# Reading a nanobody interface with a TetR family regulator

The target is a TetR family transcriptional regulator from Corynebacterium, possibly one domain of it: MSKSGLIYHFPTRHELLIDCHKLCAERWEEELIGLSGGKTAEQLSPRQRYRATLESMGKNDPLIELLMSIHSQSHPDFQEVWKDVDRRWIPDPAGEDASVVLAMVIANGLWVHDHLTGRPLPPQRRRALIDVALGHLAE

The starting binder is a nanobody: QVQLQESGGGLVQAGGSLRLSCAVSGITIGDAWNYWYRQAPGKQRELVAIILLLDYPLYADSAKGRFTISRDNTKNTVYLQMDNLKPEDTAVYYCNAFDGDDLYWGQGTQVTVSS

Co-folded model of the target and the binder:
């Protein structure tokens, strides 16, 4: 194979998708930091990290963010990109009680509800449901 | 056939601005994902910015706060506005379109930032 024909090696489809996932994951961490008053995960307790995550998931994100999150499950390489952010902000659930698991399930439901059903929750109802989920964190 | 043509590159002093254009024919860019990559001599190609469906932009760290990706669906053209340029931004800039199945690349436009 001629090296001159490949000097400017173009990224493959797979590499482009990895790059897209990297930027999506970085943007999500920037959002979590913003929801935490500019603090990184290392500066927060596990409860504070869960709170930021629940607030982030509970808001009505653009459809494209949901689609990228679902797409990340289609290949281990995409999953690997997200794992570092996930581990920092969603600590390992091993040993956690059912109330935290329930809070996360509620947040996931809020995250996808409007896009899957086509029936947007009124903002006040959405806020109330986020507060229900936060109540399960056992402040 | 799908064709991508970059333009708007050139020589600019540090701190200056340039606007790159990527004119696309053969596909509708509103249905595609569009990327800007750059490659400096002796370095690997580096992602700069992505614009997704619904004009959702993503930026690499090197571009955040200085560069803006956008598109005009009526002109089928993707843009990269580059402000506060630095010598480190010197590279050939490539646009890309990804329609979910196939990748299409332009031939690149040279950006040279003098100190």
């Amino acid at each position: 194979m001629s090296k001159s024909g490949l000097i400017y090696h173009f990224p493959t489809r797979h590499e482009l998708l990895i790059d897209c996932h990297k930027l999506c994951a970085e943007r999500w961490e920037e959002e979590l930091i913003g929801l935490s008053g500019g603090k990184t995960a290392e500066q927060l307790s596990p409860r504070q990290r869960y709170r930021a995550t629940l607030e982030s998931m509970g808001k009505n994100d653009p459809l494209i963010e949901l689609l990228m999150s679902i797409h990340s499950q289609s290949h281990p390489d995409f999953q690997e990109v997200w794992k570092d952010v996930d581990r920092r902000w969603i600590p390992d659930p091993a040993g956690e009680d059912a109330s935290v698991v329930l809070a996360m399930v509620i947040a996931n439901g809020l995250w996808v509800h409007d896009h899957l059903t086509g029936r947007p929750l009124p903002p006040q109802r959405r806020r109330a449901l986020i507060d229900v989920a936060l109540g399960h964190l056992a402040e | 056939q799908v064709q991508l043509q970059e333009s708007g590159g050139g020589l600019v002093q540090a701190g200056g601005s340039l606007r790159l254009s990527c004119a696309v024919s053969g596909i509708t860019i509103g249905d595609a994902w569009n990327y800007w990559y750059r490659q400096a001599p002796g370095k690997q190609r580096e992602l700069v910015a992505i614009i997704l469906l619904l004009d959702y932009p993503l930026y690499a760290d090197s571009a955040k706060g200085r560069f803006t990706i956008s598109r005009d669906n009526t002109k089928n053209t993707v843009y990269l506005q580059m402000d506060n340029l630095k010598p480190e931004d010197t590279a050939v800039y490539y646009c890309n379109a990804f329609d979910g199945d196939d990748l299409y690349w332009g031939q690149g436009t040279q950006v040279t930032v003098s100190s």

We number each chain sequentially, without an antibody numbering scheme. Every structure and outcome here is computed from models of the interface, and none is measured.

The site has a helical face, running from target Arg13 to Glu30, with a loop around Phe10 and Pro11 on one side and a patch around Ile64 on the other. The nanobody meets it with all three CDRs and part of its framework. We compare each variant with the parent, the best design up to that point.

## 1. p.Tyr56His

This variant is far inferior by the score. In the parent, CDR2 Tyr56 hydrogen-bonds to target Arg27 and Glu65 and lies against both, as well as Pro62 and Ile64. Histidine keeps only the packing on Ile64 and Glu65, and binder Leu58 also loses target Cys24. The shorter side chain probably cannot span the gap that tyrosine bridges.

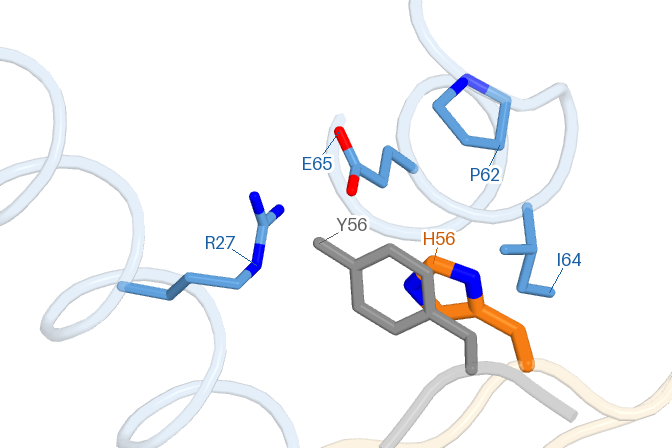
Here is p.Tyr56His near target Arg27, Pro62, Ile64 and Glu65, with the old side chain gray, the new one orange and target residues blue. In every panel, a dashed line is a polar contact in that particular model; the description keeps to bonds found in a majority of the models.

## 2. p.Ile50Val

The score rates this variant inferior. CDR2 Ile50 covers target Cys20 and Leu23, whereas valine, one carbon smaller, reaches only Cys20. Binder Leu52 loses Cys20 too. At target Leu16, the binder gives up the Tyr35 backbone hydrogen bond and the Leu103 contact, though Phe98 moves in. A small gap seems to unsettle the surrounding fit.

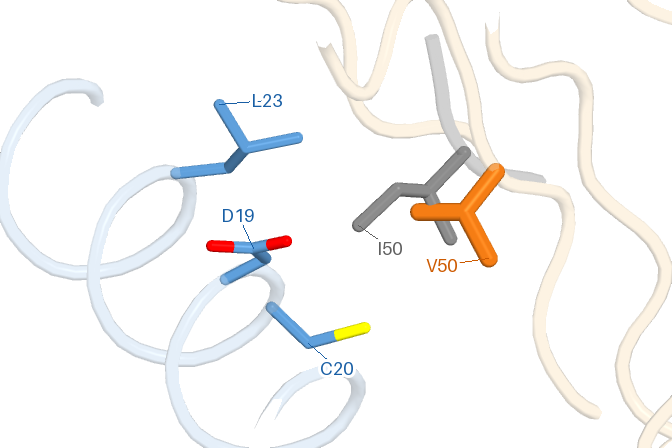
We see p.Ile50Val beside target Asp19, Cys20 and Leu23.

## 3. p.Leu52Phe + p.Leu53Tyr + p.Asn96Pro

Together these are far inferior by the score. In CDR2, Phe52 keeps leucine's contact with target Ile64 but loses Cys20, while Tyr53 reaches Leu67. CDR3 position 96 still only grazes target Leu16. Binder Leu47 gains Cys20, but Tyr35 loses its hydrogen bond to the Leu16 backbone, and Tyr56 loses its bond to Arg27 and its packing on Glu65. The larger rings may displace CDR2, though proline could also contribute.

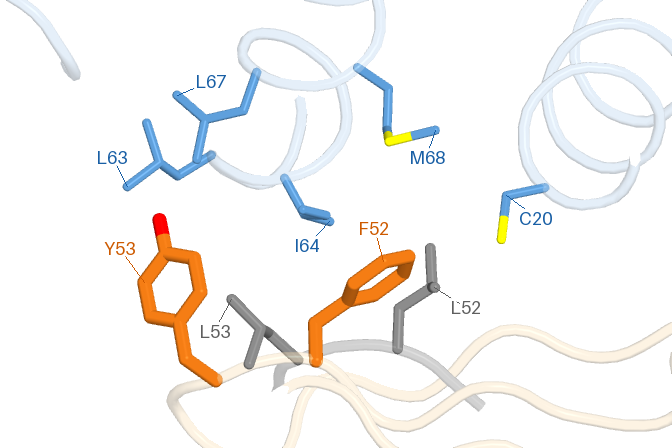
The mutations p.Leu52Phe + p.Leu53Tyr appear with target Cys20, Leu63, Ile64, Leu67 and Met68.

## 4. p.Tyr56Ile + p.Tyr59Trp + p.Asn96Phe

By the score, this variant is far inferior, and it yields no reliable model of the complex. Isoleucine cannot make Tyr56's hydrogen bonds to target Arg27 and Glu65. The other mutations enlarge residues that merely brush target Leu23 and Leu16. Losing the tyrosine is a plausible cause, but we cannot separate the three.

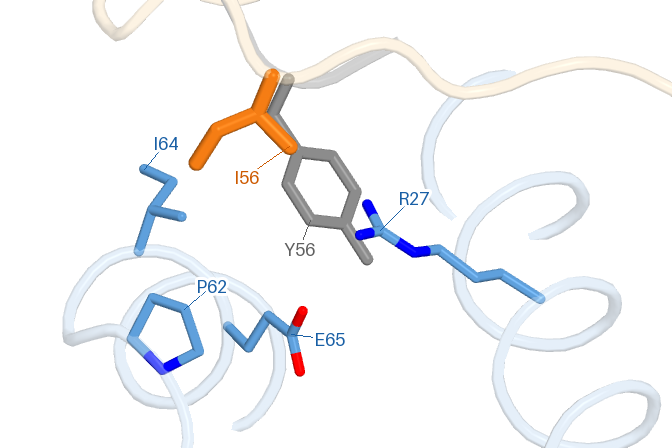
This view places p.Tyr56Ile among target Arg27, Pro62, Ile64 and Glu65.

## 5. p.Trp33Asn + p.Leu52Ile + p.Leu58Phe

The result is far inferior by the score, with no dependable binding pose. In the parent, CDR1 Trp33 covers target Leu17, Cys20 and Met68, a nonpolar surface that a small, polar asparagine should suit poorly. Meanwhile, the CDR2 mutations reshape the leucines that meet target Cys20 and Ile64, and Leu23, Cys24 and Arg27. Any of these changes could matter.

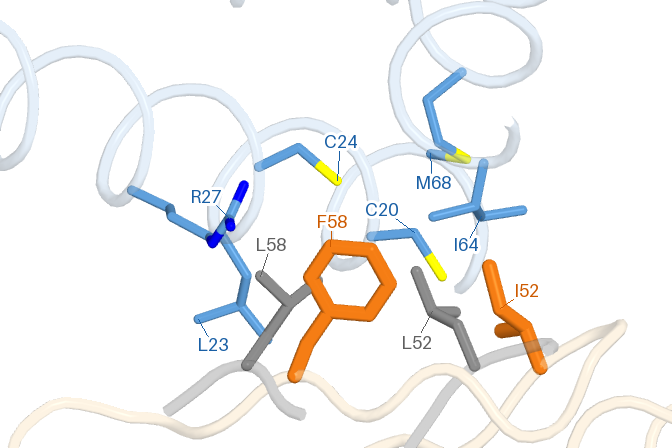
Target Cys20, Leu23, Cys24, Arg27, Ile64 and Met68 are drawn with p.Leu52Ile + p.Leu58Phe.

## 6. p.Tyr56Gly

Glycine here is far inferior by the score, and the nanobody's placement becomes uncertain. This single mutation removes both the ring that rests on target Pro62 and Ile64 and the hydroxyl available to Arg27 and Glu65. Added backbone flexibility in CDR2 may compound the loss.

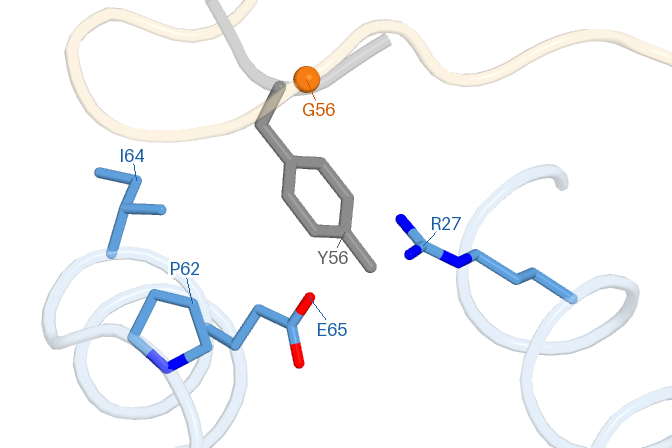
We see p.Tyr56Gly against target Arg27, Pro62, Ile64 and Glu65.

## 7. p.Ile50Leu + p.Leu53Phe + p.Tyr59Phe

The score finds this CDR2 combination far inferior. Yet Leu50 still meets target Cys20 and Leu23, and Phe59 skims Leu23 just as tyrosine does. Phe53 even packs against target Ile64 and Leu67, where leucine has only a glancing contact with Ile64. The contacts do not explain this outcome.

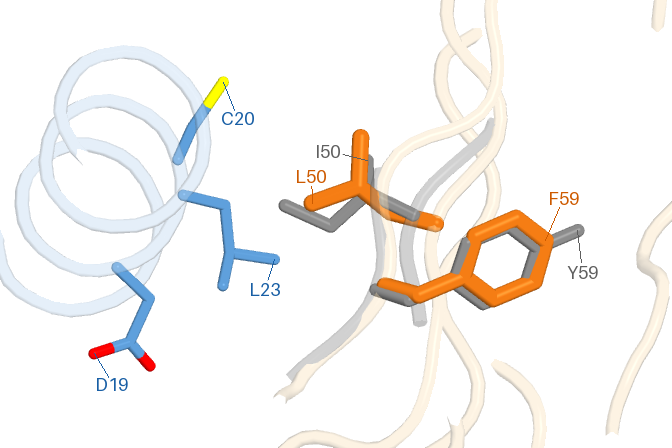
The pair p.Ile50Leu + p.Tyr59Phe is shown near target Asp19, Cys20 and Leu23.

## 8. p.Leu52Met + p.Leu58Trp + p.Leu103Gln

This variant proves far inferior by the score and has no trustworthy pose. Three interface leucines change at once. Methionine adds flexibility by target Cys20 and Ile64, and tryptophan adds bulk by Leu23, Cys24 and Arg27. In CDR3, glutamine brings a polar group where leucine meets target Thr12, Arg13 and Leu16. Their individual costs remain unknown.

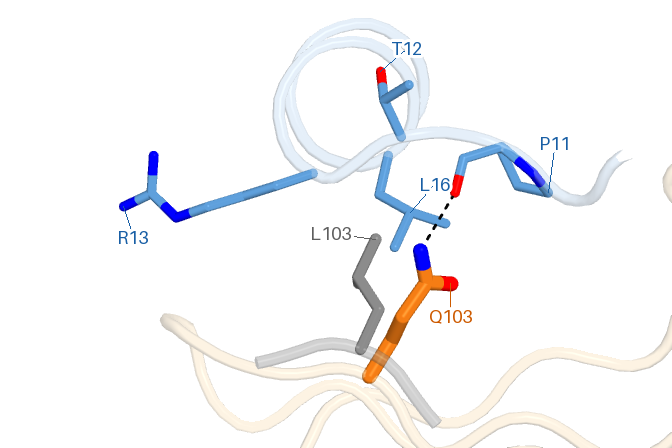
Here p.Leu103Gln appears with target Pro11, Thr12, Arg13 and Leu16.

## 9. p.Leu58Ile

On its own, this mutation is far inferior by the score, leaving no convincing model of the complex. Binder Leu58 normally sits against target Leu23, Cys24 and Arg27. Isoleucine has the same size and similar hydrophobicity, but branches closer to the backbone. We can infer that shape matters at this position.

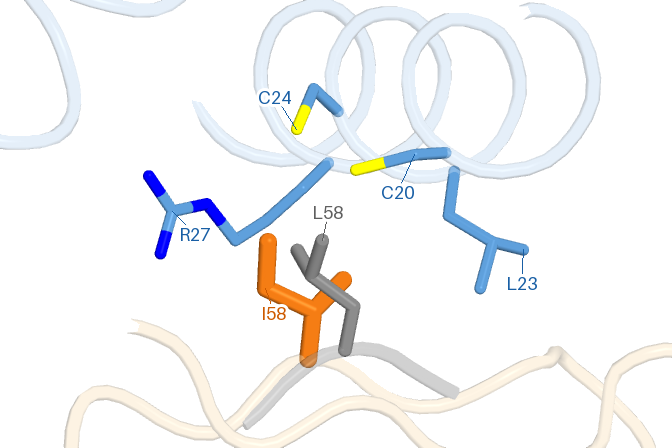
Target Cys20, Leu23, Cys24 and Arg27 accompany p.Leu58Ile.

## 10. p.Leu53Phe + p.Leu58Glu + p.Leu103Phe

The score places this variant far below the parent, and no pose is well supported. Glutamate puts a charge where binder Leu58 covers target Leu23 and Cys24. Target Arg27 could offer it a partner, but burying a carboxylate is usually costly. The phenylalanines also add bulk near target Ile64 and Leu16, so the cause stays ambiguous.

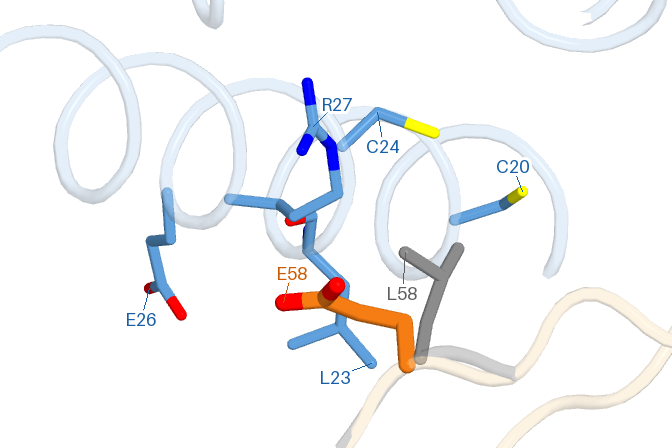
With the variant laid onto the parent's pose, p.Leu58Glu is shown near target Cys20, Leu23, Cys24, Glu26 and Arg27.

## 11. p.Leu103Val

This variant is superior by the score and becomes the parent. In CDR3, valine gives up leucine's contact with target Thr12 but keeps Arg13 and Leu16. Binder Phe98 now packs on Leu16 as well. The smaller side chain may let CDR3 settle more snugly against the helix while keeping Leu16 covered.

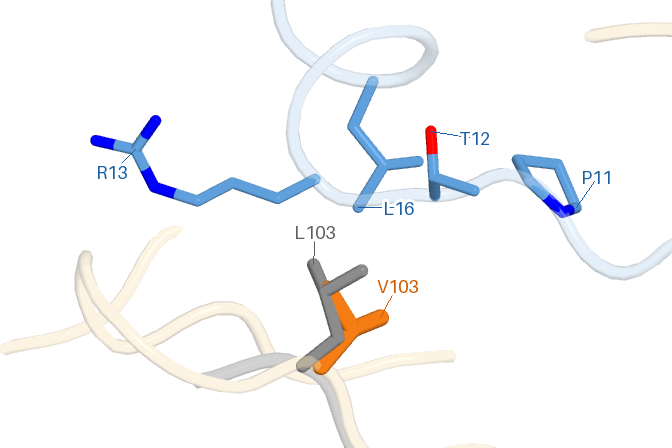
We see p.Leu103Val beside target Pro11, Thr12, Arg13 and Leu16.

## 12. p.Leu53Asp + p.Leu54Gly + p.Asp101Glu

The score rates this set superior, and all three mutations carry forward alongside Val103. Neither CDR2 leucine has a persistent target contact in the parent. Afterwards, Asp53 just brushes target Ile64, and Gly54 stays clear. CDR3 position 101 grazes target Arg13 before and after, while framework Gln39 regains its starting contact with target Tyr8. Shedding unused hydrophobic side chains or relaxing the loop might help, but the contacts say little about why.

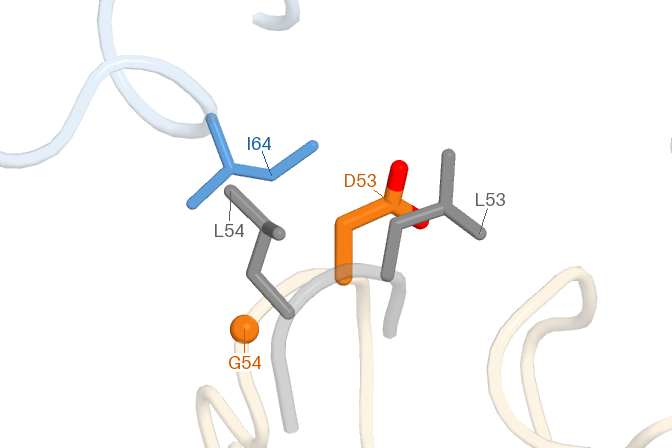
The pair p.Leu53Asp + p.Leu54Gly appears with target Ile64.

## 13. p.Leu58Ile + p.Tyr59Val + p.Phe98Tyr

Against the new parent, this variant is far inferior by the score. Ile58 keeps target Leu23 and Arg27 but loses Cys24, and Val59 drops tyrosine's light contacts with Leu23 and Glu26. In CDR3, Tyr98 gains a hydrogen bond to target Arg13 but leaves Leu17.

Elsewhere, binder Arg45 gains salt bridges to target Glu15 and Asp19, and Tyr37 packs on Asp19. However, the backbone-mediated hydrogen bonds from binder Tyr35 to Leu16 and from Gly100 to Arg13 disappear, as does Leu52's contact with Cys20. Given variant 9, Ile58 is a likely contributor.

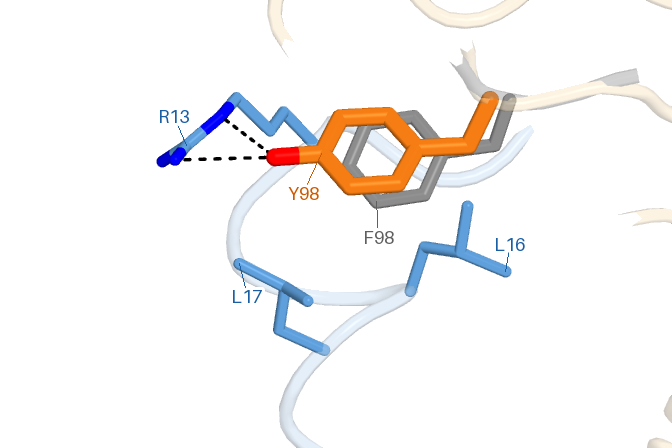
Target Arg13, Leu16 and Leu17 are drawn with p.Phe98Tyr.

## 14. p.Tyr56Ser

Serine is inferior by the score. It keeps a hydroxyl, but makes neither of tyrosine's hydrogen bonds to target Arg27 and Glu65, and only skims Arg27 and Ile64. The drop is milder than with histidine or glycine, although the parent differs. All three results suggest that this position needs tyrosine's reach and packing surface.

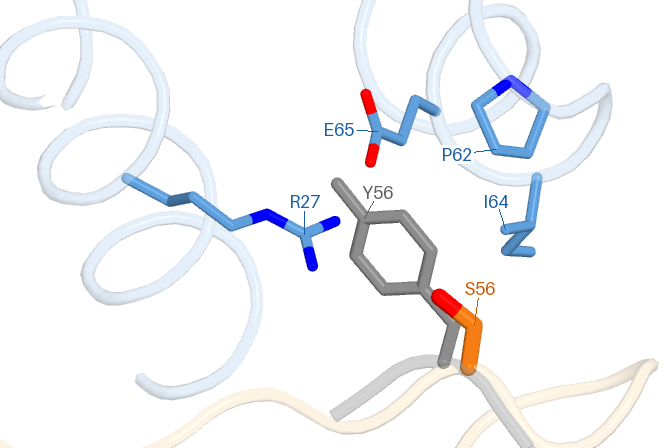
This view shows p.Tyr56Ser with target Arg27, Pro62, Ile64 and Glu65.

## 15. p.Glu101Asp

By the score, this reversal is about level with the parent, which we keep. Either acidic residue only grazes target Arg13, and binder Gln39 loses target Tyr8 at no evident cost. The gain in variant 12 therefore probably comes from Asp53, Gly54 or both.

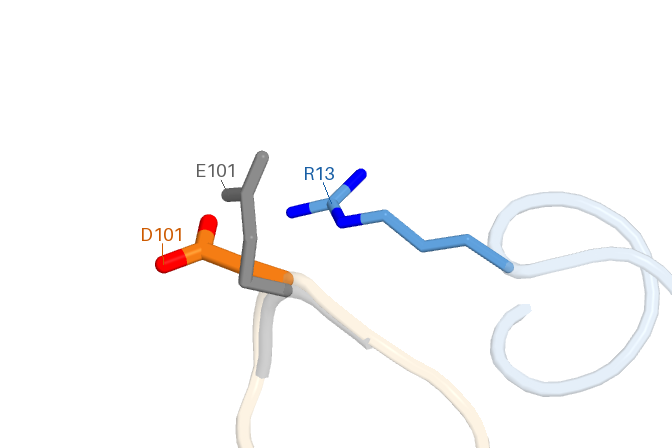
Here is p.Glu101Asp next to target Arg13.

## What this target asks of a binder

The best design is variant 12, which carries p.Leu53Asp + p.Leu54Gly + p.Asp101Glu + p.Leu103Val: QVQLQESGGGLVQAGGSLRLSCAVSGITIGDAWNYWYRQAPGKQRELVAIILDGDYPLYADSAKGRFTISRDNTKNTVYLQMDNLKPEDTAVYYCNAFDGEDVYWGQGTQVTVSS

It is far superior to the starting nanobody by the score, with a confidently predicted interface.

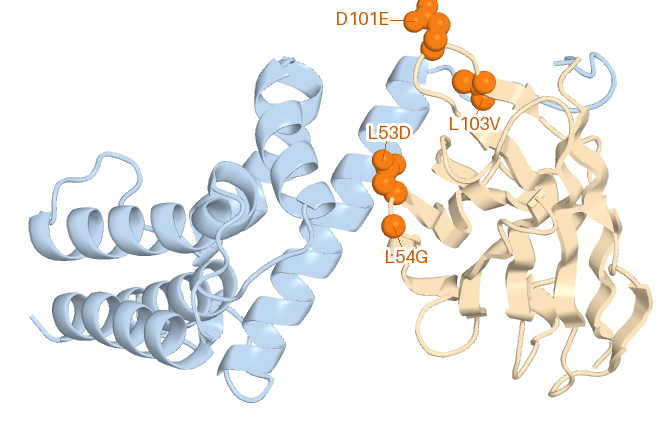
The whole final complex shows the target in pale blue and the binder in pale orange, with side chains that differ from the start as orange spheres.

The predictions favor a closely fitted hydrophobic center. Binder Ile50 covers target Cys20 and Leu23, and Leu58 covers Leu23, Cys24 and Arg27. Beside them, Tyr56 supplies both a ring for packing and hydrogen bonds to target Arg27 and Glu65. Single mutations support keeping all three. Binder Trp33, Leu52 and Phe98 extend the nonpolar cover over target Leu17 and Cys20, though they are only changed in combinations.

Around that center, binder Tyr35 hydrogen-bonds to the target Leu16 backbone, Tyr37 to Asp19, and the Gly100 backbone to Arg13. Framework Arg45, Tyr94 and Trp105 meet the target loop around Phe10, and Lys64 forms a salt bridge with target Glu30. These roles are modelled but untested by mutation.

At the edges, the predictions favor smaller side chains: valine at binder position 103, and aspartate and glycine together at 53 and 54. Either acid serves at 101. They argue against shortening Ile50 or Tyr56 and against reshaping Leu58. Aromatic residues at 53 appear only in inferior combinations, even when they reach target Leu67, so extra contacts alone are a poor guide to predicted binding.